Engineer: The target is UPF0349 protein SAUSA300_0842 from Staphylococcus aureus.

Target sequence: MNPIVEFCLSNMAKGGDYVFNQLENDPDVDVLEYGCLTHCGICSAGLYALVNGDIVEGDSPEELLQNIYAHIKETWIF

Starting minibinder: SLRLMMYREYMYMLRMYKKFLSYLYAFLGRVEQQIPIAIRRGSSPAKLRRLRRLRRKAKRQRIMTRIIIRITRRIIRFIESL

Folding the sequences together gives this model.
């Protein structure tokens, strides 16, 4: 099974859409977007995604993408 | 010692598998809620296919992860008995 990366719609409007599109083209990652995640205390604060349920942030779309791959490398056990 | 190193590795693996299993339950709950919403809103066929595919994959992975946890616990108990 692939790692799962989840985005909210407002975050996609803030530059997360670039990250989403890059990950969508990666056959080793599954991505999903929602109109509203059930809850996340930082949903409105900045640029982030959930990686297997863990919050991963970035100061730019490129940094977020790098941080997502780093998180997968550090934590993915499958 | 080799025994201690193996024990630490399998305990770490067990912790990570259990964390991922918990995530899978939460993820499936979200996807099950999102599928009827996507249908009512007339979301693209691609979006609906992705939701259904991920539901199937997550359900299968949940079963596999439960099996892996059981095996991992058996290995840990064996190491503890040495």
């Amino acid at each position: 099974m692939n790692p799962i990366v989840e985005f909210c719609l407002s975050n996609m409007a803030k530059g997360g859409d670039y990250v989403f599109n890059q990950l969508e083209n990666d056959p080793d990652v599954d991505v999903l977007e929602y109109g509203c995640l059930t809850h996340c205390g930082i949903c409105s604060a900045g640029l982030y995604a959930l990686v297997n349920g863990d919050i991963v942030e970035g100061d730019s779309p490129e940094e977020l993408l790098q941080n997502i791959y780093a998180h997968i490398k550090e934590t993915w056990i499958f | 010692s080799l025994r201690l190193m193996m024990y630490r590795e399998y305990m770490y693996m067990l912790r990570m598998y259990k964390k991922f299993l918990s995530y899978l339950y939460a993820f499936l709950g979200r996807v099950e809620q999102q599928i009827p919403i996507a249908i009512r809103r007339g979301s693209s066929p691609a979006k609906l296919r992705r939701l259904r595919r991920l539901r199937r994959k997550a359900k299968r992975q949940r079963i596999m992860t439960r099996i892996i946890i059981r095996i991992t616990r058996r290995i840990i108990r064996f190491i503890e008995s040495l």

Analyst: All structures and outcomes here are computed predictions, untested by experiment.

Engineer: The first candidate combines Val31Leu in binder helix 1 with Ala58Thr in helix 2. Val31 grazes the target's Leu32 and Tyr34, and Ala58 its Met1. What happens?

Analyst: It is expected to be a much weaker binder. Leu31 grazes only Leu32, and Thr58 stays near Met1. Contacts shift elsewhere, with binder Leu51 leaving target Leu32. The larger side chains may fit poorly, but their effects can't be separated here.

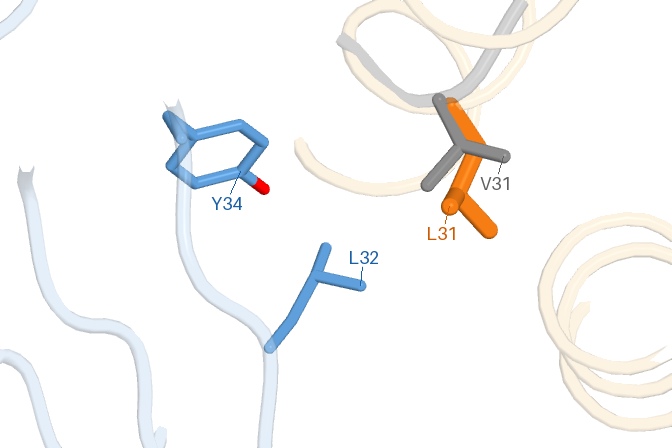
Val31Leu is shown with the old side chain gray, the new one orange, and target Leu32 and Tyr34 blue. In every panel, a dashed line is a polar contact in that particular model; a bond that most other predictions lack is treated as absent in the text.

Engineer: What about Tyr17His with Lys47Arg? Tyr17, in helix 1, rests against target Ile77 and Phe78. Lys47, in helix 2, forms a salt bridge and a backbone hydrogen bond with target Glu33.

Analyst: A slightly weaker binder is expected. Both new residues keep those contacts, and Arg47 also leans against Glu33, so the contacts don't explain the dip.

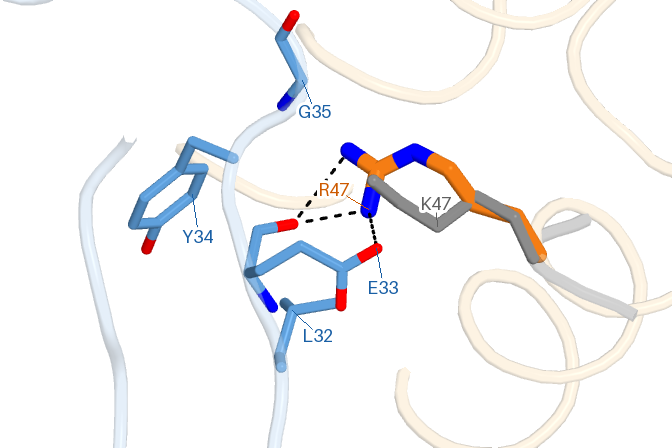
Lys47Arg appears beside target Leu32, Glu33, Tyr34 and Gly35.

Engineer: And Phe20Tyr, where the helix 1 ring meets target Asn52, Trp76 and Phe78?

Analyst: Predicted binding is about the same, and the parent sequence stays. Tyr20 keeps Trp76 and Phe78 but loses Asn52, suggesting that the ring does the work and the hydroxyl adds little.

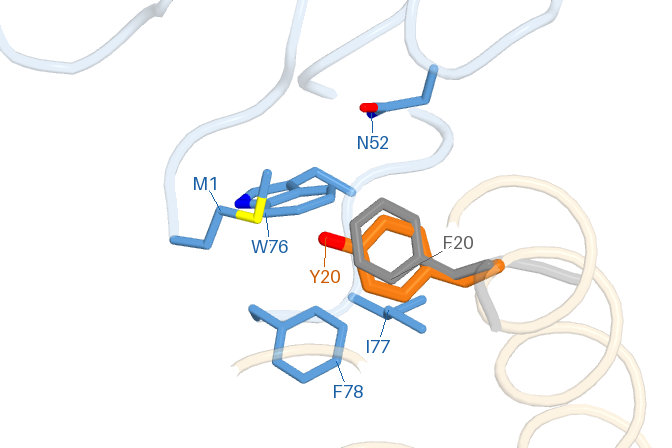
Phe20Tyr is drawn with target Asn52, Trp76 and Phe78.

Engineer: How does Tyr23Ala fare? This helix 1 tyrosine covers target Ile4, Asn52 and Gly53 and hydrogen-bonds to Glu6.

Analyst: The candidate is expected to be a weaker binder. Ala23 reaches only Asn52, and binder Lys47 lets go of target Glu33. Losing the ring's packing and the hydroxyl's bond plausibly hurts in this sequence.

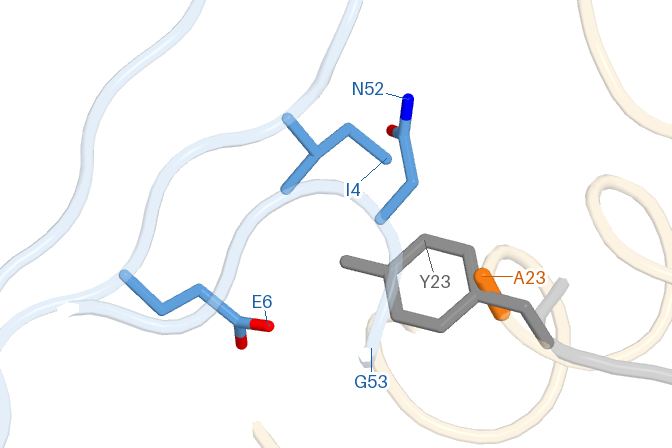
Tyr23Ala is shown with target Ile4, Glu6, Asn52 and Gly53.

Engineer: Next come Phe27Ala and Lys57His. Phe27, in helix 1, lies against target Ile4, Glu6 and Leu32, while Lys57, in helix 2, pairs with target Asp30.

Analyst: That is expected to be a far weaker binder, and it can't be placed reliably on the target. Either the missing ring or the lost positive charge could be responsible.

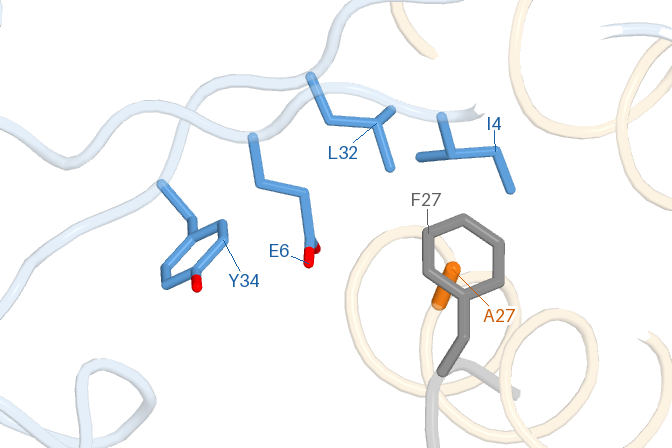
Phe27Ala appears with target Ile4, Glu6, Leu32 and Tyr34.

Engineer: What does Lys47Arg do alone, at the contact with target Glu33?

Analyst: It is expected to give a stronger binder, which becomes the parent sequence. Arg47 keeps the salt bridge and backbone hydrogen bond, and binder Arg30 gains contact with target Tyr34. Arginine's broad charged group may suit Glu33 better. This also points to Tyr17His as the cost in the earlier pair.

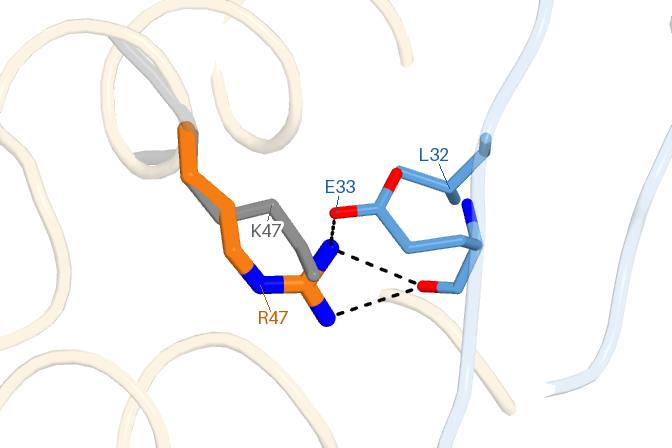
Lys47Arg is drawn beside target Leu32 and Glu33.

Engineer: And if that partner of Glu33 becomes glutamine, Arg47Gln?

Analyst: The expectation is a weaker binder. Gln47 retains the backbone hydrogen bond but has no salt bridge, so positive charge probably matters here.

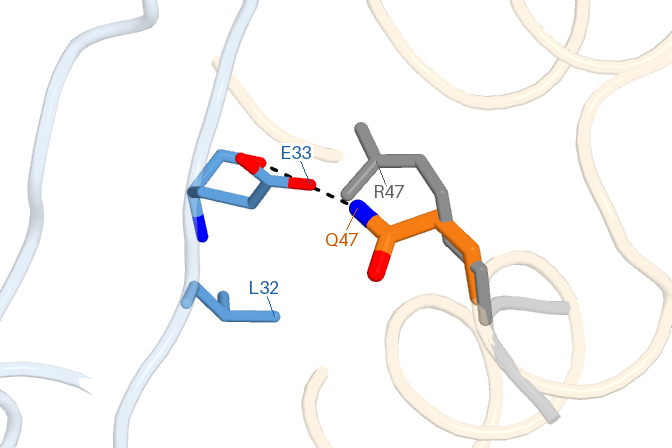
Arg47Gln is shown next to target Leu32 and Glu33.

Engineer: What about Val31Leu by itself, where the binder's valine skims target Leu32 and Tyr34?

Analyst: This is expected to be a weaker binder. Leu31 skims only Leu32, binder Arg30 leaves target Tyr34, and binder Arg50 loses its salt bridge to target Glu24. Extra bulk may disturb the surrounding fit.

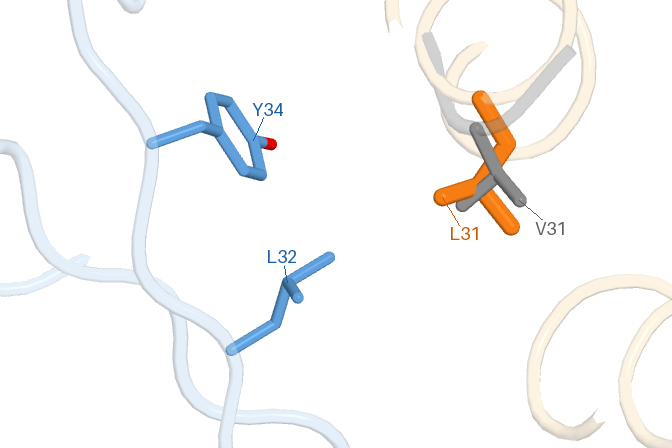
Val31Leu appears with target Leu32 and Tyr34.

Engineer: In the parent sequence, helix 2's Arg50 touches target Glu24 and Leu32, forming a salt bridge with the former. What does Arg50Lys do?

Analyst: A stronger binder is expected, and the edit is carried forward. Lys50 keeps the bridge and hydrogen-bonds to the backbone of the target's Val31. Its compact charged tip may fit this spot better.

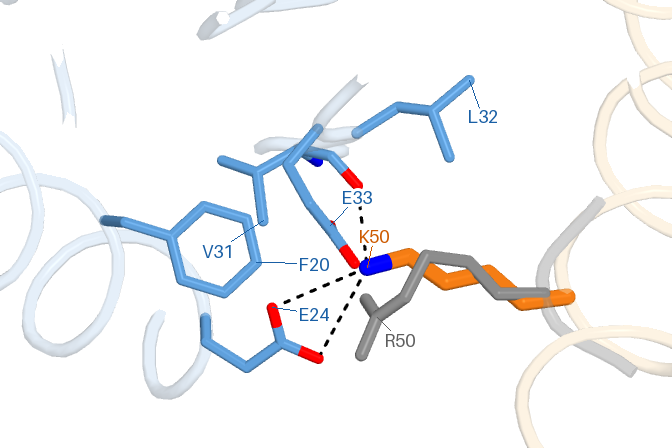
Arg50Lys is drawn with target Glu24, Val31, Leu32 and Glu33.

Engineer: How about Gln34Glu with Ile68Phe? Gln34, in helix 1, contacts target Tyr34, and Ile68, in helix 2, contacts target Phe78.

Analyst: Expected binding is essentially unchanged, so neither is kept. Both positions retain their partners, and binder Arg30 adds target His39. The edits could each be neutral, or could cancel.

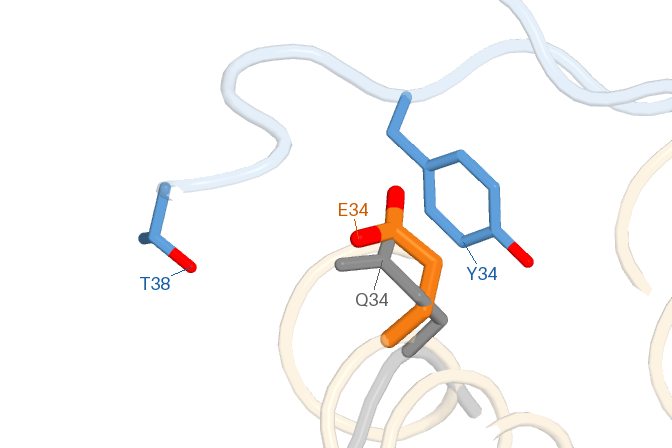
Gln34Glu is shown beside target Tyr34 and Thr38.

Engineer: Suppose Gln34Glu, beside target Tyr34, comes with Phe27Arg, replacing the ring over target Ile4, Glu6 and Leu32.

Analyst: Then a much weaker binder is expected, with no dependable bound arrangement. Putting a charge against Ile4 and Leu32 is the likelier problem, though Phe27Arg isn't tested alone.

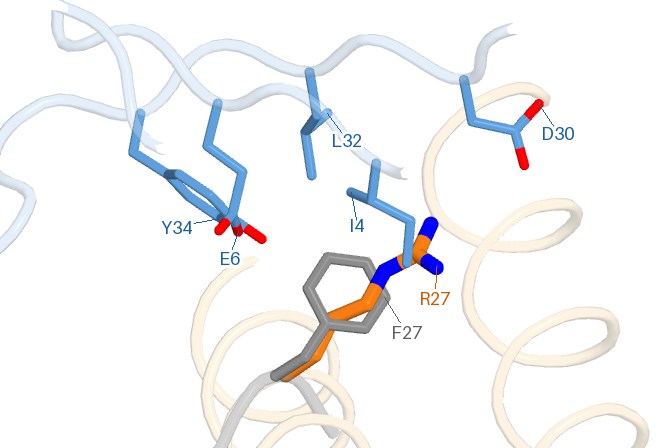
Phe27Arg appears with target Ile4, Glu6, Asp30, Leu32 and Tyr34.

Engineer: What of Met16His and Thr65Ser? Met16, in helix 1, sits against target Thr75 and Ile77, and Thr65, in helix 2, just reaches target Phe78.

Analyst: Together they are expected to make a far weaker binder. His16 keeps the same neighbours, Ser65 has no lasting contact, and binder Phe20 loses target Asn52. Polar histidine may suit Ile77 less than methionine does, but either edit could contribute.

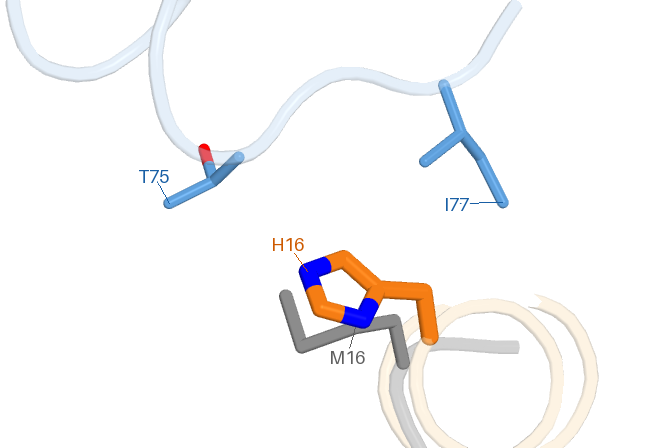
Met16His is drawn beside target Thr75 and Ile77.

Engineer: Now take Tyr23Ala with Gln34Glu. In the parent sequence, Tyr23 contacts target Ile4, Asn52, Gly53 and Glu6, and Gln34 meets target Tyr34.

Analyst: This candidate is expected to be a stronger binder and becomes the parent sequence. Ala23 keeps only Asn52, Glu34 stays on Tyr34, and binder Gln61 gains a hydrogen bond to the backbone of target Asn2. These contacts don't readily explain the contrast with Tyr23Ala alone. Its effect may depend on Glu34, or on the Arg47 and Lys50 now in the binder.

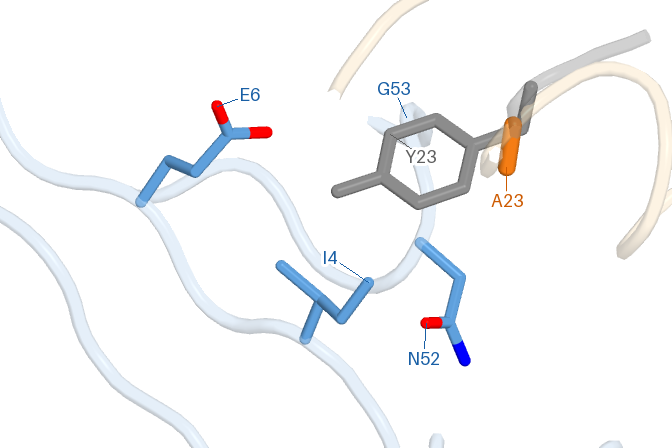
Tyr23Ala appears beside target Ile4, Glu6, Asn52 and Gly53.

Engineer: And Glu34Phe, at that same contact with target Tyr34?

Analyst: It is expected to be a weaker binder. Phe34 still meets Tyr34, but binder Lys50 loses the contacts it has in the parent sequence with target Leu32 and Glu33, and binder Met64 leaves target Met1. The bulky ring may shift how the helices sit.

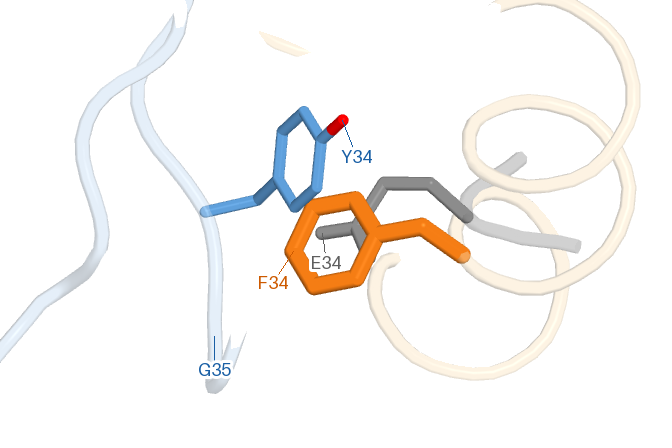
Glu34Phe is shown with target Tyr34 and Gly35.

Engineer: Which candidate ranks highest overall?

Analyst: The one carrying Tyr23Ala, Gln34Glu, Lys47Arg and Arg50Lys, which is expected to be a much stronger binder than the start.

Its sequence: SLRLMMYREYMYMLRMYKKFLSALYAFLGRVEQEIPIAIRRGSSPARLRKLRRLRRKAKRQRIMTRIIIRITRRIIRFIESL

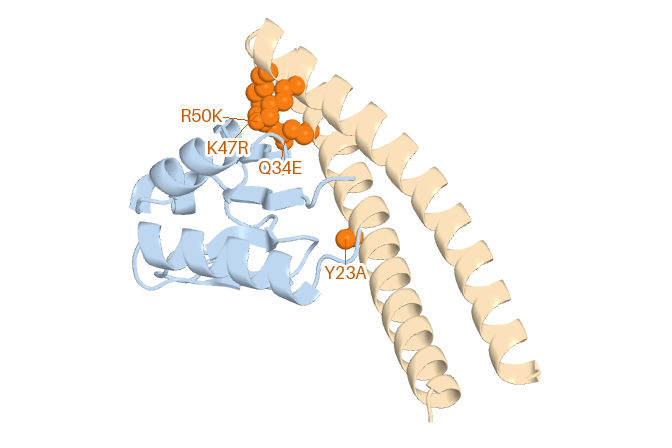
The final complex shows the target in pale blue and the binder in pale orange, with side chains that differ from the start as orange spheres.

Engineer: So what does this target want from a binder?

Analyst: On helix 1, the predictions favor nonpolar and aromatic side chains: Met16, Tyr17 and Phe20 against the target's Thr75 to Phe78 stretch, and Phe27 over its Ile4 and Leu32. Tyrosine also serves at position 20.

They also favor positive charges facing the target's acidic residues. Binder Lys19 pairs with Asp54, Arg30 with Glu6, Arg47 with Glu33, Lys50 with Glu24 and Glu33, and Lys57 with Asp30. Shape seems to count too, since arginine is preferred at 47 and lysine at 50.

Binder Ala23 is favored only in the company of Glu34, Arg47 and Lys50. The predictions argue against leucine at 31, phenylalanine at 34 and glutamine at 47. With less certainty, because the edits come in pairs, they also argue against histidine at 16 or 17 and against giving up the ring at 27.